The starting design is a 117-residue nanobody (VHH) with no reliably modelled position on its target, an HPt domain-containing protein from Nitrospira. All structures and binding effects described here are computed, not measured. Residues are numbered sequentially along each chain rather than by an antibody scheme.

Target: MQTPPPASSDRVLVRIERDFESIVPGFLANRKKDLHTLHRALAEKDFRTIQLLGHRMKGDGGGYGFDRISEIGGVMELAAQRQDYAASEQHIKQLEHFLACVHIEYV

Starting design: EVQLVESGGGLVQTGGSLRLSCTASGSIFNLNLVGWYRQVPGTQYELVAGIFRGGSTVYEDSVKGRFTISRDNAKNTLYLQMNSLKPEDTGMYYCAGLDRRRKTRSWGQGTQVTVSS

The predicted pose of the binder on its target:
């Protein structure tokens, strides 16, 4: 099933304090790099790496204003701790979807 | 409401170093961001360096490689080590903590840093 590019009806709006405008793009770019690492780790069944990245996202997401990233990181960490391939894959896809759909309003 | 008190500012020559301290009245672990802001006269406040709750650090580009933020959680203290100081680093430095759950930002009273040529 092909997924079309995100449209305005598919976007996820996040409101973030304006003084973070200089650091938020870098944070998101780093999460996109993490996504590549997570796909490789999943293919290699390297659950330790998935757990580590999940833990970091859990702790950092809300700090930047991305509660959804913290939620995904938390469930990803737990799935990786139990070496659950299917759950880990699901949560990596959740991260991928969020990063593709997120739009930021600086307030 | 975390109360924050800065110290360690002063006058230093170009190339010198200072270490700023910020002592908190309560735990800084629960803050979404704790960090240092500065105001150069005639400008807006800018984030200089911060530590997020998850432990990641962030630095403004002009201070990368020269400044190091750290914390001592047992002492509820945040530090900013400032090396290779330049006259453009002159300004009032504030410790600040962001609590998104309570929608509050706590500020210290500031400590002056002056870098002479």

Each variant edits the parent sequence, meaning the best binder so far.

## Variant 1: CDR2

Phe52His, Arg53Lys and Gly55Ser are together predicted to be harmful. Neither this variant nor the start settles into a dependable pose, so contacts cannot explain the difference. The start remains the parent sequence.

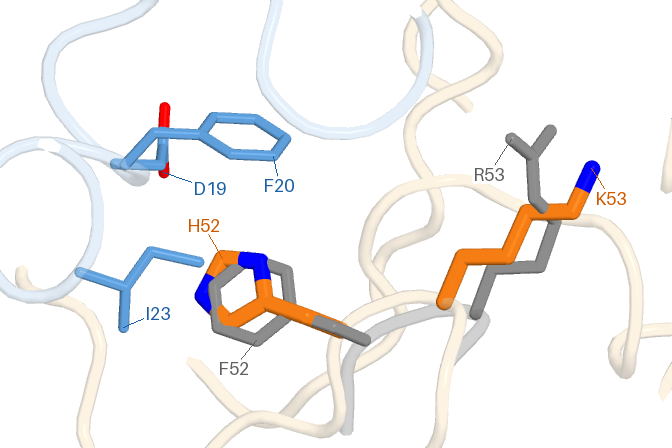
Phe52His and Arg53Lys near target Asp19, Phe20 and Ile23, with the old binder laid onto the new pose (old side chains gray, new ones orange, target residues blue). Throughout, dashed lines are the polar contacts of just the one model drawn; the discussion ignores those that don't recur across predictions.

## Variant 2: CDR1 and CDR2

Leu31Phe with Phe52Leu is expected to help, and both edits enter the parent sequence. A defined pose emerges, with Leu52 against the target's Asp60, Gly63 and Tyr64. Phe31 makes no lasting target contact, but it could act by shaping CDR1, so neither edit can be credited alone.

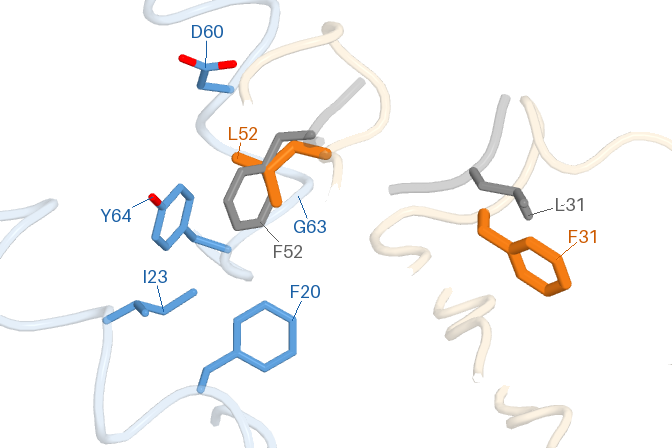
Phe52Leu and Leu31Phe, with target Phe20, Ile23, Asp60, Gly63 and Tyr64.

## Variant 3: all three CDRs

Asn32Ile, Val58Ile and Arg105Ser are predicted to be very harmful and are discarded. In the parent sequence, Asn32 grazes the target's Gly62 and Gly63, Val58 rests on its Ile23, and Arg105 forms a salt bridge with its Asp19. The variant has no dependable pose, possibly in part because serine cannot supply that charge pairing.

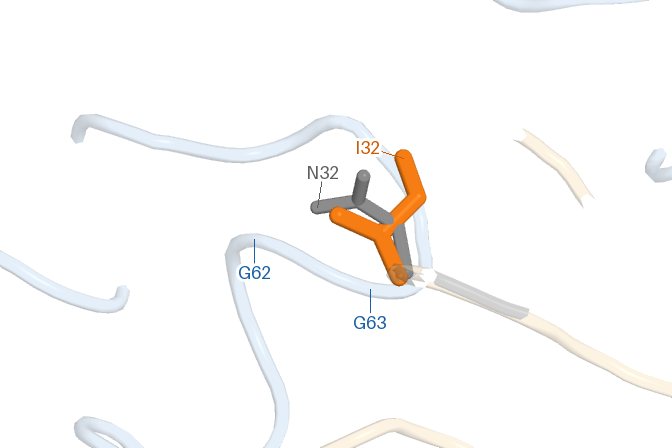
Asn32Ile laid onto the earlier pose, beside target Gly62 and Gly63.

## Variant 4: CDR2 and CDR3

Gly54Val with Arg100Gln is expected to hurt severely and is dropped. The binder's Gly54 lightly brushes the target's Gly59 and Asp60. Arg100 pairs with the target's Glu17, leans on its Phe20 and hydrogen-bonds to its backbone at Gly62, Gly63 and Tyr64. Glutamine lacks arginine's charge and reach, and valine may crowd a close approach; either could explain why the pose is lost.

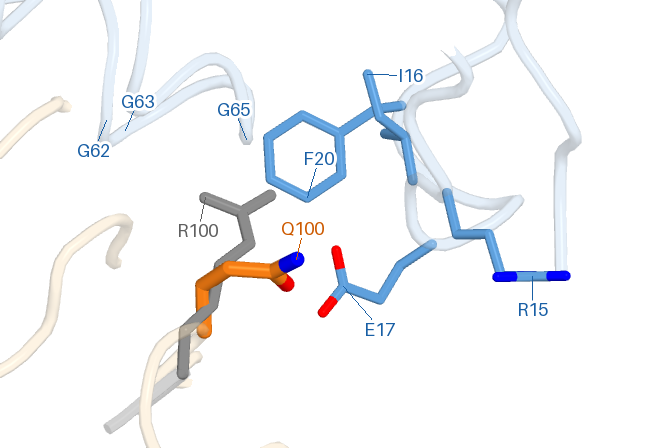
Arg100Gln laid onto the earlier pose, with target Glu17, Phe20, Gly62 and Gly63.

## Variant 5: position 58

Val58Pro is predicted to be harmless but brings no gain, so the parent sequence stands. Proline keeps valine's contact with the target's Ile23 and also reaches its Tyr64, while the binder's Gly55 backbone gains a hydrogen bond to target Asp60. Either compact, nonpolar side chain seems to fit here.

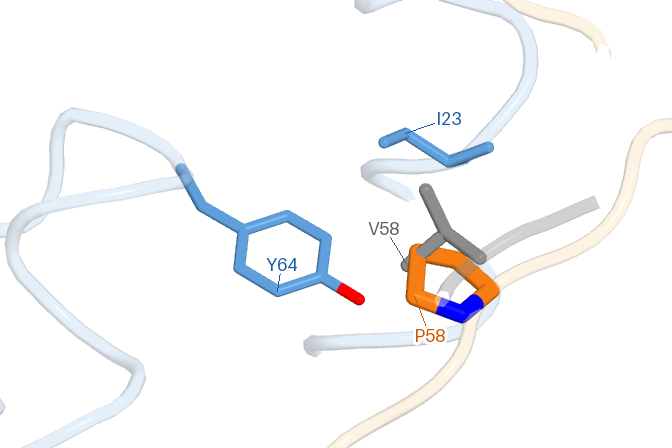
Val58Pro, with target Ile23 and Tyr64.

## Variant 6: CDR2 and CDR3

The combination of Leu52Arg, Ser56Thr and Arg105His is expected to hurt badly and is not kept. It puts a charge where Leu52 meets the target's Gly63 and Tyr64, branches the serine that hydrogen-bonds to target Asp60, and replaces the partner of target Asp19 with a mostly neutral residue. No clear pose survives, and the causes cannot be separated.

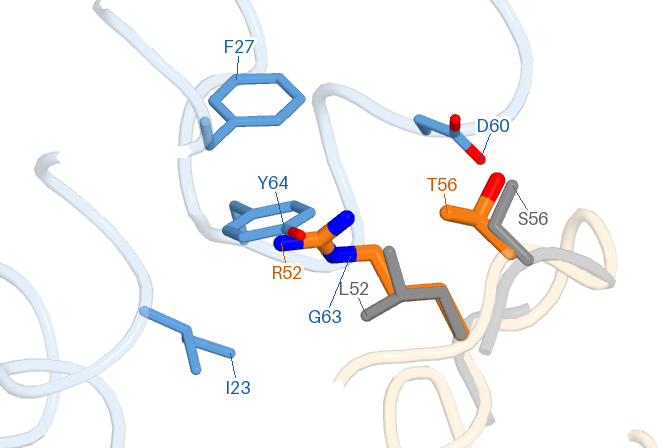
Leu52Arg and Ser56Thr laid onto the earlier pose, with target Asp60, Gly63 and Tyr64.

## Variant 7: CDR2

Ser56Thr and Val58Phe are jointly predicted to be harmful, leaving the parent sequence unchanged. Ser56 hydrogen-bonds to the target's Asp60 and Val58 touches its Ile23, whereas the variant cannot be placed reliably. Both replacements are larger, which suggests limited room along this part of CDR2.

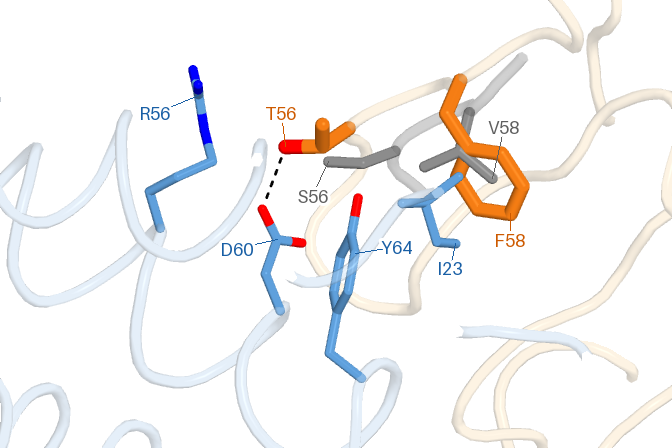
Val58Phe and Ser56Thr, with target Ile23, Asp60 and Tyr64.

## Variant 8: all three CDRs

Leu33Val, Leu52Val and Arg100Ile are expected to hurt greatly and are set aside. The valines shorten side chains that reach the target's Phe20 and Tyr64, respectively, and isoleucine can form neither Arg100's salt bridge nor its hydrogen bonds to the target backbone. These losses may all contribute to the absence of a defined pose.

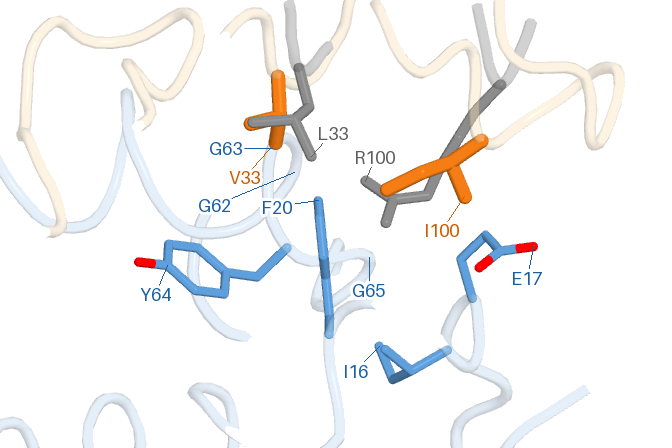
Arg100Ile and Leu33Val, with target Glu17, Phe20, Gly62, Gly63 and Tyr64.

## Variant 9: CDR1 and CDR3

Asn32Asp, Asp99Asn and Arg105Lys are predicted to be harmless overall, without displacing the parent sequence. Asp32 skims the target's Gly62 and Gly63 as asparagine does, and position 99 has no persistent target contact either way. Lys105 preserves the salt bridge to target Asp19, suggesting that a positive charge suffices in this setting.

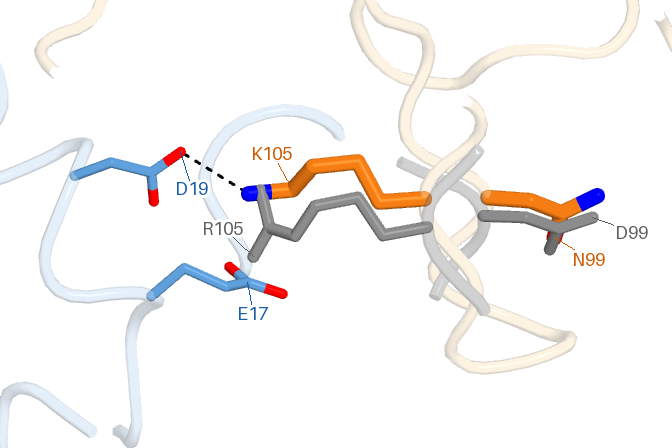
Arg105Lys and Asp99Asn, with target Glu17 and Asp19.

## Variant 10: CDR2

Leu52Phe, Arg53Leu and Val58Pro are expected to help greatly, and all pass into the parent sequence. The restored Phe52 keeps leucine's contacts with the target's Gly63 and Tyr64, gives up Asp60, and extends to Phe20 and Ile23, a nonpolar surface suited to an aromatic ring. Leu53 lies against target Gly59, where arginine had no stable contact, and Pro58 stays on target Ile23.

The binder's Gly55 and Ser56 now hydrogen-bond to target Asp60 through their backbone, replacing the serine's side-chain bond. Proline alone made no difference earlier and the start already had Phe52, so the gain may depend on the combination.

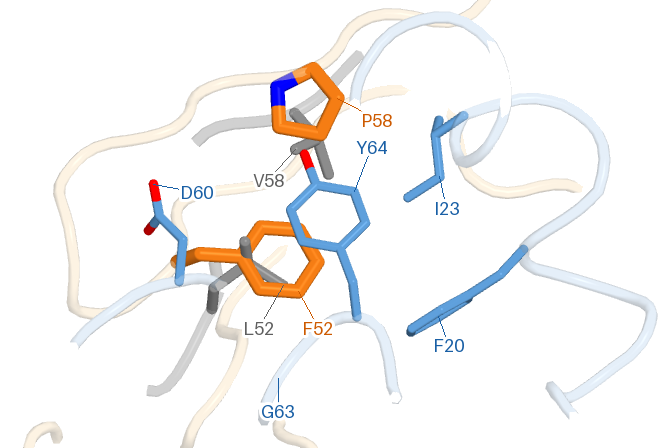
Leu52Phe and Val58Pro, with target Phe20, Ile23, Asp60, Gly63 and Tyr64.

## Variant 11: CDR1 and CDR3

Asn32Arg with Arg105Lys is predicted to be strongly harmful and is not adopted. Arg32 keeps asparagine's contact with target Gly63 and adds a hydrogen bond to the neighbouring Gly62 backbone, while Lys105 pairs with target Asp19 and now Glu17. However, the binder's Phe52 and Leu98 leave target Phe20, although its Leu47 arrives there. Since Lys105 was tolerated in an earlier background, the bulky Arg32 is the likelier cause.

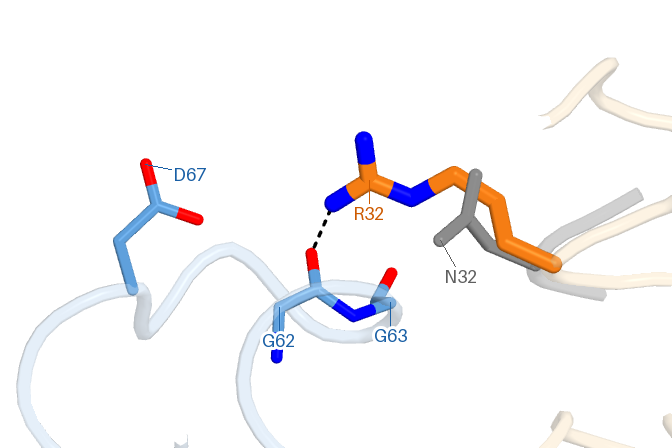
Asn32Arg, with target Gly62, Gly63 and Asp67.

## Variant 12: CDR1 and CDR3

Asn32His, Leu98Ile and Arg100Val are expected to hurt severely and go no further. His32 still meets target Gly63 and Ile98 still meets target Phe20, but Val100 retains none of arginine's interactions. The binder shifts: Phe52 leaves the target's Phe20 and Ile23, and framework Tyr37 loses its hydrogen bond to target Asp19. This fits an anchoring role for Arg100 without isolating it.

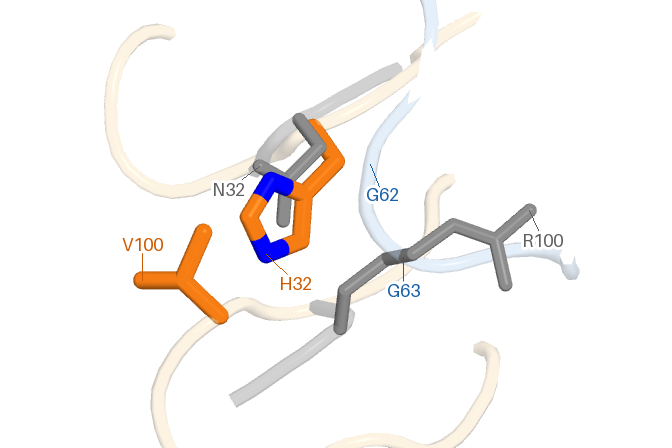
Arg100Val and Asn32His near target Gly62 and Gly63, with the old binder laid onto the new pose.

## Variant 13: CDR2 and CDR3

Pro58Val and Leu98Ile are predicted to be very harmful, so the parent sequence is retained. The new residues still touch the target's Ile23 and Phe20, respectively, yet Phe52 loses both, and the binder's Gly54 loses its backbone hydrogen bond with target Gly59. Proline may hold CDR2 in shape in this background, or isoleucine's branching may disturb the packing around target Phe20.

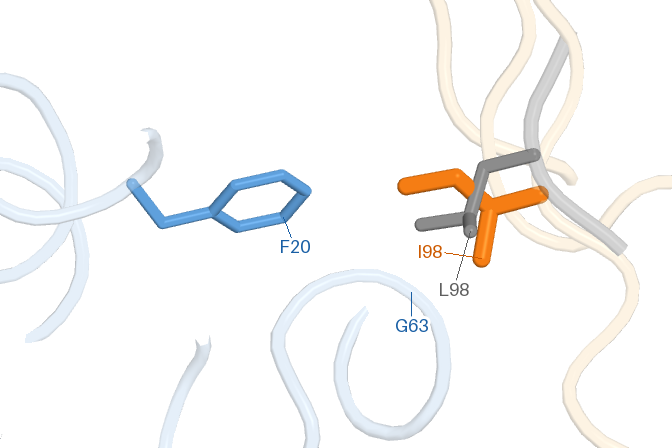
Leu98Ile, with target Phe20 and Gly63.

## Variant 14: CDR2

Together, Phe52Trp, Gly54Glu and Pro58Ile are expected to hurt badly and are rejected. The model no longer finds a convincing pose. Tryptophan may overfill Phe52's site, and isoleucine removes proline's backbone constraint. Glutamate puts a negative charge near target Asp60, where Gly54 makes backbone hydrogen bonds to that residue and to target Gly59.

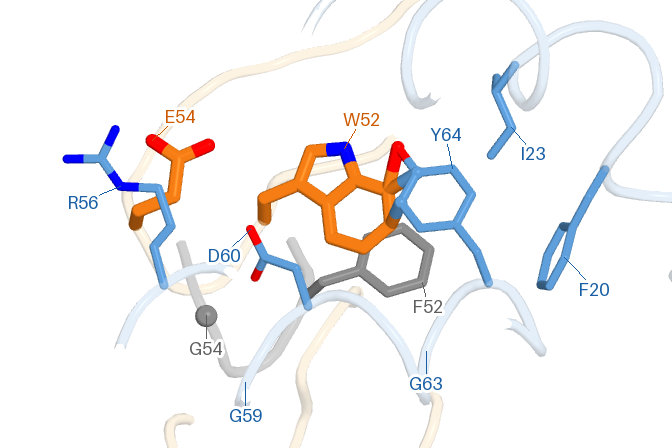
Phe52Trp and Gly54Glu, with target Phe20, Ile23, Gly59, Asp60 and Tyr64.

## Variant 15: position 52

Phe52Ser alone is predicted to be highly harmful, and phenylalanine stays. Serine hydrogen-bonds to the target's Asp60 but abandons the ring's contacts with its Phe20, Ile23, Gly63 and Tyr64. The binder's Asn32 and Arg100 also lose target Gly63. The new polar bond apparently cannot replace that broad packing.

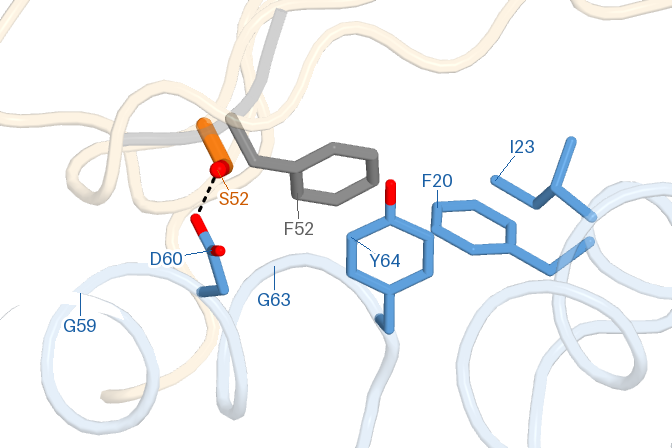
Phe52Ser, with target Phe20, Ile23, Asp60, Gly63 and Tyr64.

## Variant 16: position 33

Leu33Met is predicted to be helpful and joins the parent sequence. Methionine sits against the target's Phe20, as leucine does, and framework Leu47 now reaches that ring too. The flexible, unbranched side chain probably lets the surrounding nonpolar residues fit more closely.

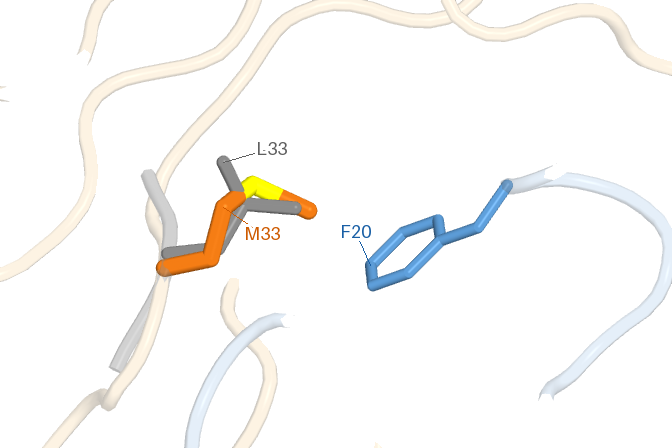
Leu33Met, with target Phe20.

## Variant 17: position 52

Phe52Ile is expected to hurt greatly and is not carried forward. Isoleucine keeps the target's Gly63 and Tyr64 and picks up its Asp60, but misses Phe20 and Ile23. The binder's Asn32, Leu47 and Leu53 also lose contacts. In this background, nonpolar character seems insufficient without phenylalanine's reach and flat shape.

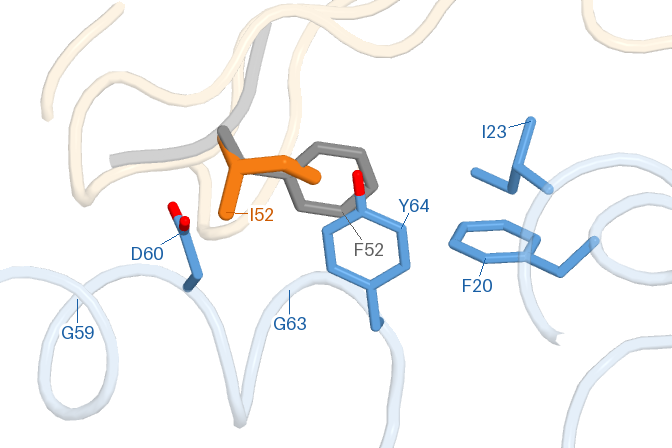
Phe52Ile, with target Phe20, Ile23, Asp60, Gly63 and Tyr64.

## The resulting interface

The best design is variant 16, which differs from the start by Leu31Phe, Leu33Met, Arg53Leu and Val58Pro. It is predicted to bind far better than the start, with a confidently modelled interface.

Final design: EVQLVESGGGLVQTGGSLRLSCTASGSIFNFNMVGWYRQVPGTQYELVAGIFLGGSTPYEDSVKGRFTISRDNAKNTLYLQMNSLKPEDTGMYYCAGLDRRRKTRSWGQGTQVTVSS

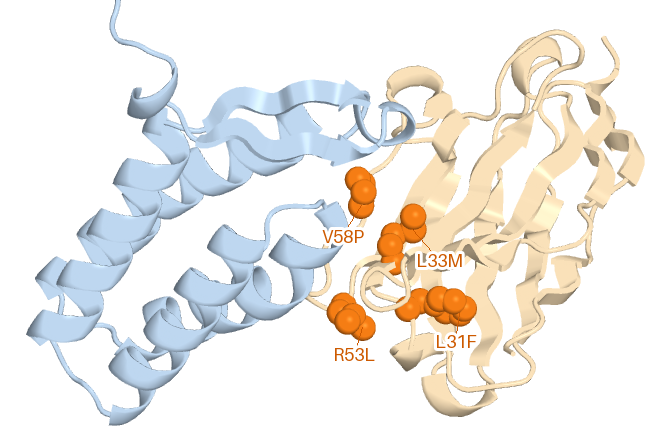
The final complex, with the target pale blue, the binder pale orange and side chains that differ from the start as orange spheres.

The predictions favor close nonpolar packing on the target's Phe20, Ile23 and Tyr64. The binder's Phe52 spans all three, supported by Met33, Leu47 and Leu98 at Phe20 and by Leu47 and Pro58 at Ile23. In CDR2, Leu53 covers target Gly59, and the small Gly54, Gly55 and Ser56 present their backbone to target Asp60, with Ser56 also hydrogen-bonding to target Tyr64.

They also favor positive charge facing the target's Glu17 and Asp19. Arg100 pairs with Glu17 and bonds to the target backbone from Gly62 to Tyr64, Arg105 pairs with both acids, and Tyr37 hydrogen-bonds to Asp19.

The clearest change to avoid is replacing Phe52 in the final interface with a smaller side chain. On the weaker evidence of combined edits, the predictions also disfavor removing the charge at binder position 100 or 105, adding bulk at 32, 54, 56 or 58, and placing isoleucine at 98.